# Designing a Minibinder Against a DUF6647 Domain-Containing Protein

The target is the DUF6647 domain-containing protein from *Tropicimonas*, and the binder is a 72-residue minibinder.

Target sequence: MRWMLLAGLSASWPNCATADNCLFLSQSTHTVQVAEATDLWTWVTDKMEIDVEGKPPWICAVPEEILVSLRYGSDVSVPPAVGIEALYDSASRHVLVSDTWKGLDPASLSVLVHEFVHHAHAVTGRRFACAEHGEKEAYAVQAVWLKQWNLDLQTAIGIDDFTLLVLTTCSYYWF

Starting binder, the first parent sequence: QSPFSVIPKNEDSRVYALAEKVAGRAKEISGGGSVEELIEIMEKKLNKPKQESSNPELVEKVIQESKKLLRQ

Backbone model:
């Protein structure tokens, strides 16, 4: 009596394709595999002195116009030269990178370090007096990582002292 | 809880992001005053960082972009 071998038929269930966690945003969005991601996440969590689950966030390559629309709104006329390299989406807990981002050198990988700090904030439930204080930690950790490569925020990603001041200080302190 | 944990792609993107933030803050301080009042507030507040910056040309670009945003 060997009826249990009938279960060998093909998987004919609908939606048998492996889910791409990046499709939530757009069909033009896809998962990016970054060989360094696990090591970068471990390094970030070590520097932040936090004990979290050891998996990095999903990294999604996103058409730049979608990133711009997410940041500025779809109804805003943003100048054509304006673009976004990366952002952290707190709702999905995914890192979103421009589909032109390559991750091929320390400067571009530091972009992931920055966004992984925001993931650490999200998974630990960290709160700040203002959003700029979260950016302050993300840029600080990114700068520490870049220093290992004899780089800084200005040489790697063009963030100078004025930009850093505005992005990392609550507006009511400096304005 | 940064709603926009964003790295701008280039200098034009940095200028625009900074200008949006500066112009938005000027509107908050003024309580919705005239465009001329908003520009005066913004310029007064940005002249100190301009004087202390290693990149005064960038600060000037942010001032000009902020003026464009305030006039919209």
């Amino acid at each position: 009596m060997r009826w249990m071998l009938l279960a060998g038929l093909s998987a004919s269930w609908p939606n048998c394709a492996t889910a791409d966690n990046c499709l939530f945003l757009s069909q033009s969005t896809h998962t990016v595999q970054v060989a360094e991601a696990t090591d970068l996440w471990t390094w970030v969590t070590d520097k932040m002195e936090i004990d979290v689950e050891g998996k990095p966030p999903w990294i999604c390559a996103v058409p730049e116009e979608i990133l711009v629309s997410l940041r500025y709104g779809s109804d805003v006329s943003v100048p054509p030269a304006v673009g976004i390299e990366a952002l952290y989406d707190s709702a999905s807990r995914h890192v979103l990178v421009s589909d032109t981002w390559k991750g091929l050198d320390p400067a571009s990988l530091s972009v992931l370090v920055h966004e992984f700090v925001h993931h650490a904030h999200a998974v630990t439930g960290r709160r700040f007096a203002c959003a700029e204080h979260g950016e302050k930690e993300a840029y600080a950790v990114q700068a520490v990582w870049l220093k290992q490569w004899n780089l800084d925020l200005q040489t790697a990603i063009g963030i100078d002292d004025f930009t850093l001041l505005v992005l990392t200080t609550c507006s009511y302190y400096w304005f | 809880q940064s709603p926009f944990s964003v790295i701008p792609k280039n200098e034009d993107s940095r200028v625009y992001a900074l200008a949006e933030k500066v112009a938005g803050r000027a509107k908050e301080i003024s309580g919705g005053g005239s465009v001329e009042e908003l520009i005066e507030i913004m310029e007064k507040k940005l002249n100190k960082p301009k004087q202390e910056s290693s990149n005064p040309e960038l600060v000037e670009k942010v001032i000009q972009e902020s003026k464009k945003l305030l006039r919209q």

Every structure and every effect on binding described here is a computational prediction, not a laboratory measurement.

## The start of helix 1 and the contacts with Phe162

S13T and L58Q in the binder are expected to lower affinity for the target greatly, so the parent sequence stays as it is. In the parent, Ser13, at the start of helix 1, packs against the target's Val82, and its side chain hydrogen-bonds to the backbone of Gly83. Leu58, in helix 3, packs on the target's Phe162. With both edits in place, the model gives no reliable position for either new residue. Gln58 is more polar than leucine and probably suits an aromatic neighbor less well, but the pair was not separated.

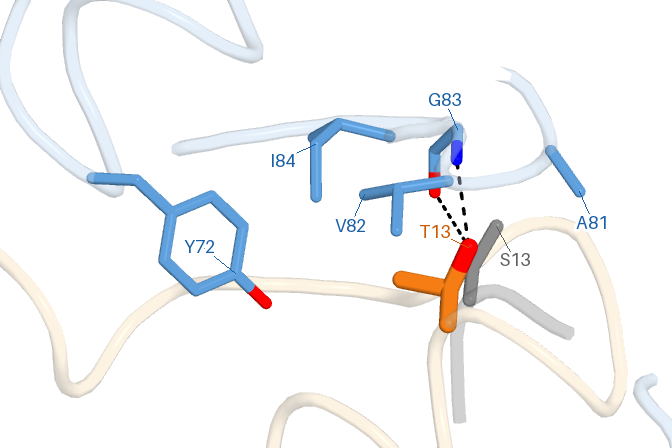
S13T near the target's Tyr72, Ala81, Val82, Gly83 and Ile84, with the old side chain in gray, the new one in orange and the target's residues in blue. These views use one predicted model apiece and draw its polar contacts as dashes; the text follows the consensus of the predictions, so the two can differ.

A note on P8Q and L46S: together they are predicted to weaken affinity for the target by a large margin, and neither is kept. Pro8, in strand 1, has only slight contact with the target's Gly83 and Glu85. Leu46, in helix 2, packs on Phe162. The placement of both replacements is uncertain. Serine is smaller and more polar than leucine, so lost nonpolar packing at position 46 is a plausible part of the cause.

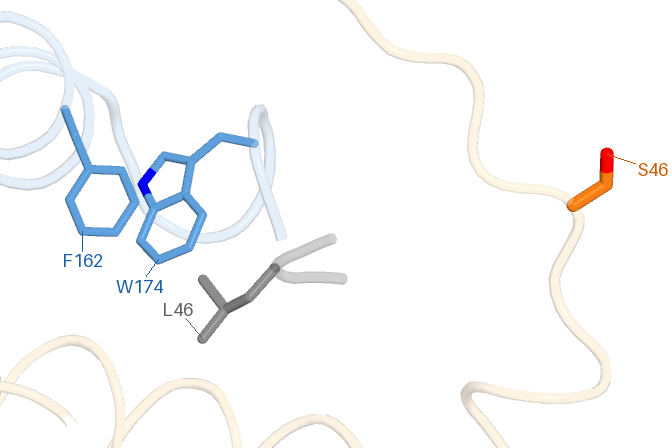
L46S near the target's Phe162 and Trp174, with the variant laid onto the earlier design's pose.

## The charged and nonpolar faces of helix 1

When E20R and M42E are applied, predicted contact with the target should weaken, and the parent sequence is retained. Glu20, in helix 1, forms a salt bridge with the target's Arg71 and packs on Tyr72. Arg20 keeps only the Tyr72 contact. The edit sets a positive charge where a negative one had paired with arginine, which likely costs binding. In helix 2, Met42 has slight contact with Phe175, while Glu42 packs on both Trp174 and Phe175, so added contact there does not rescue the design.

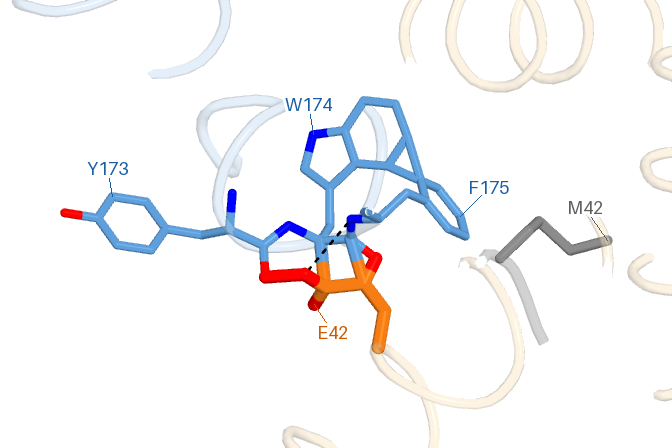
M42E near the target's Tyr173, Trp174 and Phe175, with the old binder laid onto the new pose.

Set against the parent sequence, L18Y with K21R is predicted to be far worse, and both edits are dropped. Leu18, in helix 1, packs among the target's Phe162, Thr163, Val166 and Leu167. Lys21, a little further along, packs on Glu132 and Val166 and forms a salt bridge with Glu132. Neither new side chain is placed with confidence. Arginine keeps the positive charge, so charge alone does not explain the drop; tyrosine's larger, more polar side chain may fit the Leu18 site poorly.

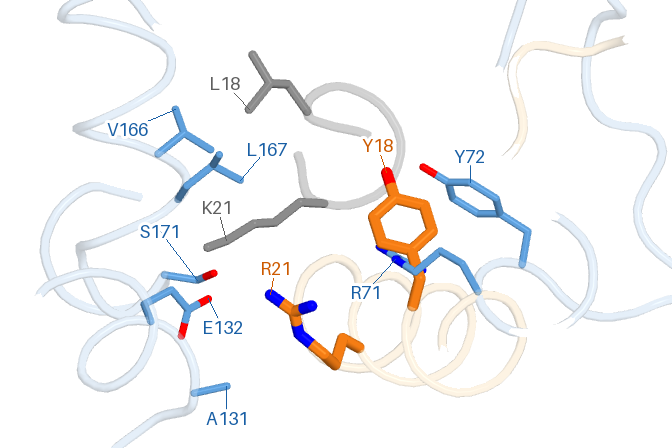
L18Y and K21R near the target's Arg71, Tyr72, Ala131, Glu132, Val166, Leu167 and Ser171, with the variant laid onto the earlier design's pose.

R14I and Y16R in the binder are expected to leave affinity for the target about where it was, and the parent sequence is not replaced. Both residues lie in helix 1. Arg14 hydrogen-bonds to the backbones of the target's Ile157 and Gly158 and packs on Gly158 and Ile159. Ile14 gives up those hydrogen bonds but adds packing on Thr163. Arg16 keeps the old tyrosine's contacts with Tyr72 and Val82 but loses those with Val78 and Pro79. Gains and losses may roughly cancel.

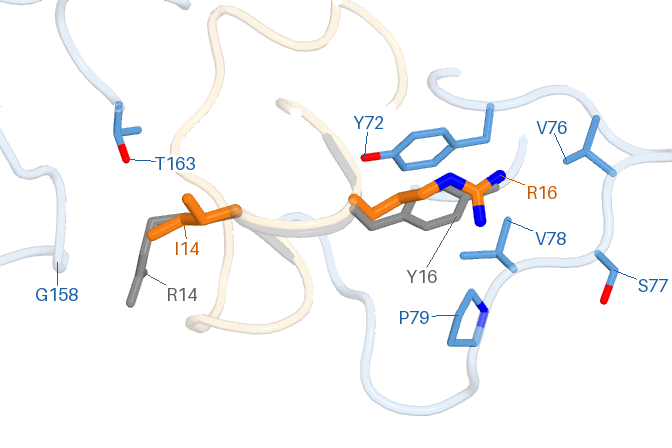
R14I and Y16R near the target's Tyr72, Val76, Ser77, Val78, Pro79, Gly158 and Thr163.

## Strand 1 meets helix 1

A note on P8Y, R14L and V59I: the trio is predicted to improve affinity for the target, and all three edits enter the new parent sequence. Tyr8 replaces a proline that had little contact. It hydrogen-bonds to the target's Arg71 and packs on Ile84 and Leu167. Leu14 loses arginine's backbone hydrogen bonds and keeps packing on Ile159. Ile59, in helix 3, packs on Phe162 as valine did. Tyr8 brings the clearest new contacts, and its aromatic ring and polar hydroxyl suit such mixed neighbors, but no variant isolates its share.

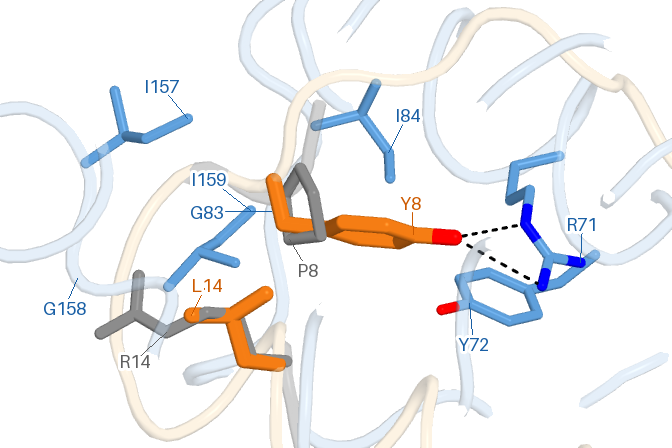
P8Y and R14L near the target's Arg71, Tyr72, Gly83, Ile84, Ile157, Gly158 and Ile159.

When S13N, L18I and E20N are applied, predicted contact with the target should weaken severely, so the parent sequence stands. Asn13 still packs on Val82 and hydrogen-bonds to the backbone of Gly83. Ile18 keeps Thr163 and Val166 but loses Leu167. Asn20 still packs on Tyr72, yet it has no charge with which to keep the salt bridge to Arg71, a likely contributor. Tyr8 also loses its hydrogen bond to Arg71. The three edits cannot be ranked by blame.

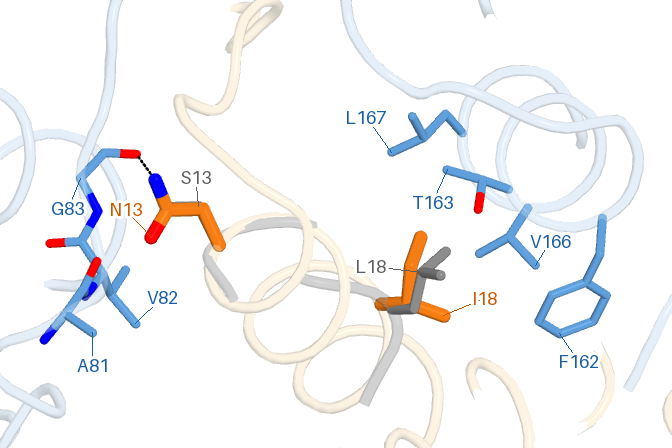
S13N and L18I near the target's Ala81, Val82, Gly83, Phe162, Thr163, Val166 and Leu167.

## Helix 1, helix 2 and the target's C-terminal aromatics

Set against the parent sequence, R25Y with I39W is predicted to be worse, and neither edit is carried forward. Arg25, in helix 1, hydrogen-bonds to the backbone of the target's Ser171 and packs on Ser171 and Trp174. Tyr25 keeps that packing and adds Phe175, but the hydrogen bond goes. In helix 2, Trp39 packs on Phe162, as Ile39 did. Elsewhere, Tyr8 and Lys21 lose contact with Leu167. The local contacts alone do not clearly account for the result.

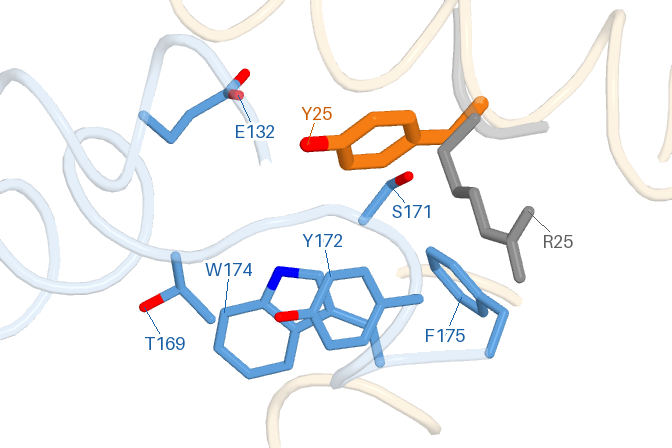
R25Y near the target's Glu132, Thr169, Ser171, Tyr172, Trp174 and Phe175.

I7L and K45W in the binder are expected to leave affinity for the target nearly unchanged, and the parent sequence remains. Ile7, in strand 1, pairs backbone to backbone with the target's Glu85 and Ala86 while its side chain packs on Glu85, Val111 and His114. Leu7 keeps the pairing and packs on Ala86, Val111, His114 and Tyr139. Trp45, in helix 2, packs on Phe162, Val166, Trp174 and Phe175, far more than Lys45 touches. That extra contact brings no predicted gain, and the contacts do not say why.

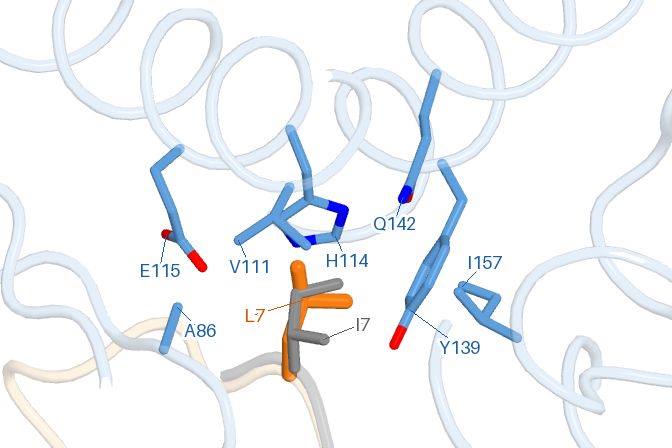
I7L near the target's Ala86, Val111, His114, Glu115, Tyr139, Gln142 and Ile157.

## Strand 1 and its nonpolar side chains

A note on I7T and L14K: the pair is predicted to weaken affinity for the target greatly, and both edits are discarded. Thr7 keeps the backbone pairing and gains a hydrogen bond to the target's Glu115, but loses packing on His114. Lys14 hydrogen-bonds to the backbone of Gly158 and no longer packs on Ile159. Both edits exchange nonpolar side chains for more polar ones, which may explain part of the drop. Tyr8 also loses its contacts with Arg71 and Ile84.

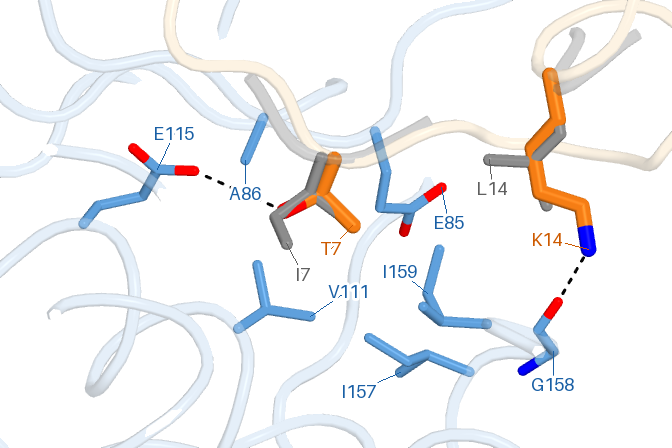
I7T and L14K near the target's Glu85, Ala86, Val111, Glu115, Ile157, Gly158 and Ile159.

When S2L and V6F are applied, predicted contact with the target should persist at about the same strength, and the parent sequence is unchanged. Residue 2, in the leading loop, has little contact with the target as either serine or leucine. In strand 1, Val6 packs on Arg71 and Ile84; Phe6 keeps both and reaches Leu70 and Leu87. Meanwhile Tyr8 loses Leu167 and Ile29 loses Phe175, which may offset the larger ring's gains.

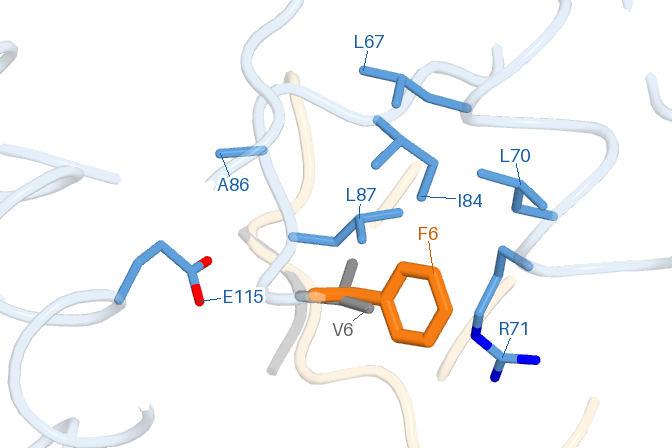
V6F near the target's Leu67, Leu70, Arg71, Ile84, Ala86, Leu87 and Glu115.

## Around Phe162: helices 1 and 2 and the following loop

Set against the parent sequence, L18M with P49K is predicted to be better, and both edits pass into the new parent sequence. Met18 packs on the target's Phe162, Thr163 and Val166, gaining the first of these and giving up Leu167. Pro49, in helix 2, has no steady contact with the target, whereas Lys49 packs on Phe162. Methionine is nonpolar, like leucine, so it plausibly suits this site. How the benefit divides between the two edits is unknown.

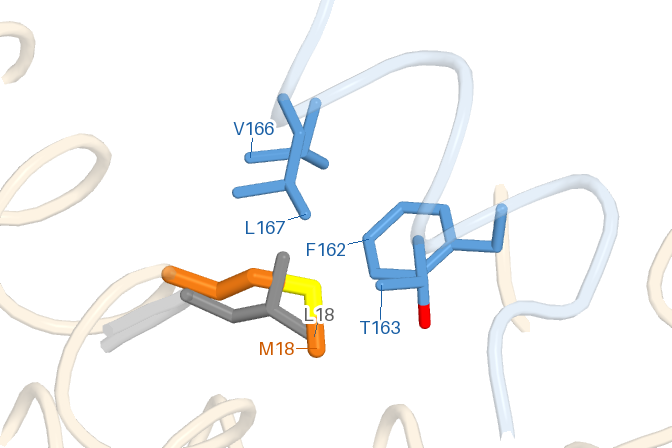
L18M near the target's Phe162, Thr163, Val166 and Leu167.

R25A and S53F in the binder are expected to raise affinity for the target, and this pair too joins the parent sequence. Arg25 packs on the target's Ser171, Tyr172 and Phe175; the much smaller Ala25 keeps only Phe175. Ser53, in the loop after helix 2, makes no lasting contact, while Phe53 packs on Asp161, Phe162 and Leu165. The new aromatic packing is a likely source of the gain, though the edits were not tested apart.

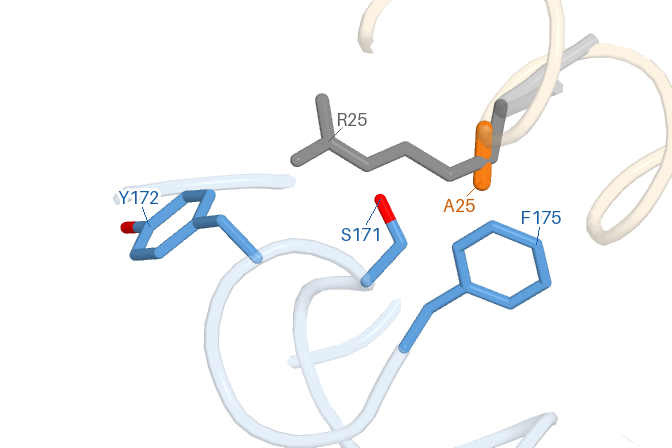
R25A near the target's Ser171, Tyr172 and Phe175.

## Strand 1 and the loop after helix 2

A note on I7F and E28T: together they are predicted to leave affinity for the target much as it is, and the parent sequence is kept. Phe7 holds the backbone pairing with Glu85 and Ala86 and packs on both, along with Val111 and Ile157, but gives up His114. Glu28, in helix 1, has only a faint contact with Ser171, and Thr28 has no lasting one. One nonpolar side chain replaces another at position 7, which fits the small predicted effect.

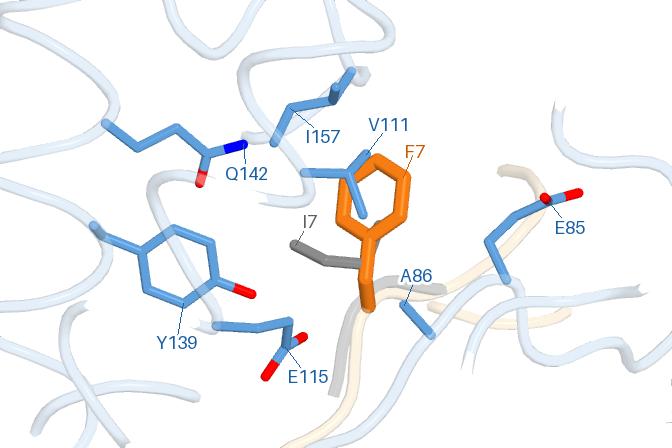
I7F near the target's Glu85, Ala86, Val111, Glu115, Tyr139, Gln142 and Ile157.

When K45M and F53Y are applied, predicted contact with the target should persist with little change, and neither edit is adopted. Met45 still packs on Phe175 but loses lysine's hydrogen bond to that residue's backbone. Tyr53 packs on the same Asp161, Phe162 and Leu165 as Phe53. Both residues at position 53 are aromatic, which probably explains why the contacts survive.

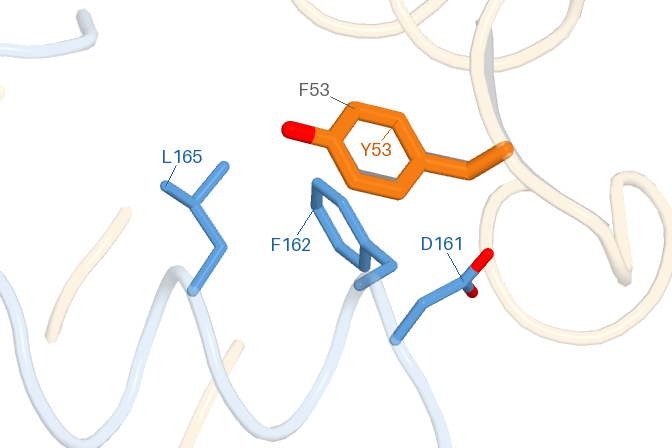
F53Y near the target's Asp161, Phe162 and Leu165.

## Helix 1 and helix 3

Set against the parent sequence, E20S with V62R is predicted to be far worse, and the parent sequence holds. Ser20 loses the salt bridge with Arg71 and has only slight contact with Tyr72. Arg62, in helix 3, gains a salt bridge with the target's Asp160 and packs on Phe162, where Val62 had little contact. The new charge pair does not make up for the rest. Losing the negative charge opposite Arg71 is a plausible cause, but a cost from V62R cannot be excluded.

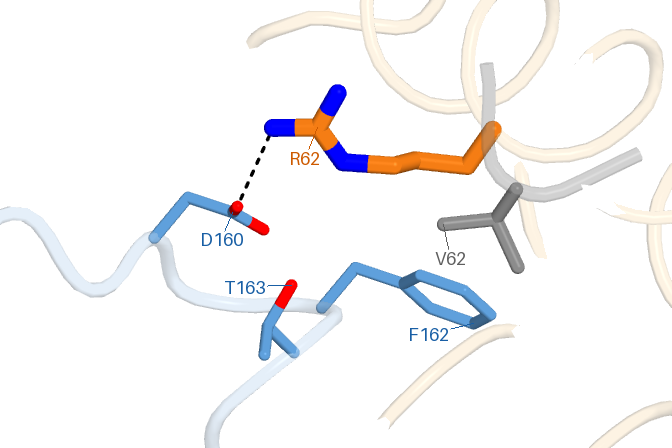
V62R near the target's Asp160, Phe162 and Thr163.

L14Y and Y16L in the binder are expected to leave affinity for the target about the same, so the parent sequence is not replaced. Tyr14 keeps Ile159 and adds packing on Thr163 and Leu167. Leu16 keeps Tyr72 but loses Pro79 and Val82. Tyr8 also gives up Leu167. More contact at one position and less at the other may balance.

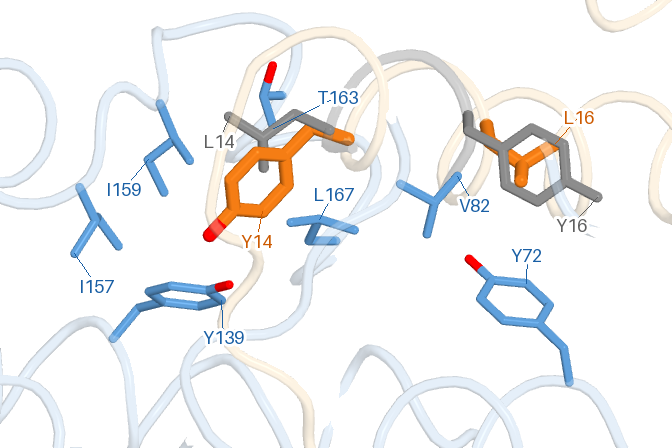
L14Y and Y16L near the target's Tyr72, Val82, Tyr139, Ile157, Ile159, Thr163 and Leu167.

## The best design

The best design overall is the parent sequence carrying P8Y, R14L, L18M, R25A, P49K, S53F and V59I. It is predicted to bind far better than the starting binder, and its interface is modelled with confidence.

Final binder sequence: QSPFSVIYKNEDSLVYAMAEKVAGAAKEISGGGSVEELIEIMEKKLNKKKQEFSNPELIEKVIQESKKLLRQ

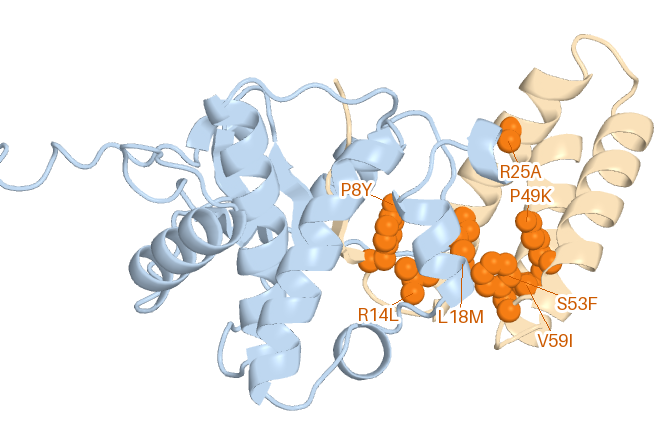
The whole final complex, with the target in pale blue, the binder in pale orange and the side chains that differ from the start shown as orange spheres.

## What this target wants from a binder

The predictions favor a glutamate at position 20, facing the target's Arg71. Arginine, asparagine and serine there all lose the salt bridge, and all appear in weaker designs, though always alongside other edits. Lys21, paired with Glu132, is also worth keeping; its one replacement, arginine, came in a much weaker pair.

In strand 1, position 7 favors a nonpolar side chain. Isoleucine, leucine and phenylalanine look interchangeable, while threonine appears in a far weaker pair. Tyrosine at position 8 can reach Arg71, Ile84 and Leu167, and belongs to an improving trio.

In helix 1, Ser13 is best left alone, since threonine and asparagine both occur in much weaker designs. Position 18 favors leucine or methionine; tyrosine and isoleucine fared poorly in company. Position 14 accepts several nonpolar or aromatic side chains, but lysine is a risk. Position 16 is tolerant. Alanine is acceptable at position 25, and a larger aromatic there brought no benefit.

Around Phe162, the predictions favor nonpolar residues at positions 46, 58 and 59, and an aromatic one at position 53. Lysine at position 49 also fits.

Above all, avoid removing the charge opposite Arg71 or putting polar side chains into nonpolar contacts. Do not count on added contact alone: several edits that gained it brought no predicted improvement.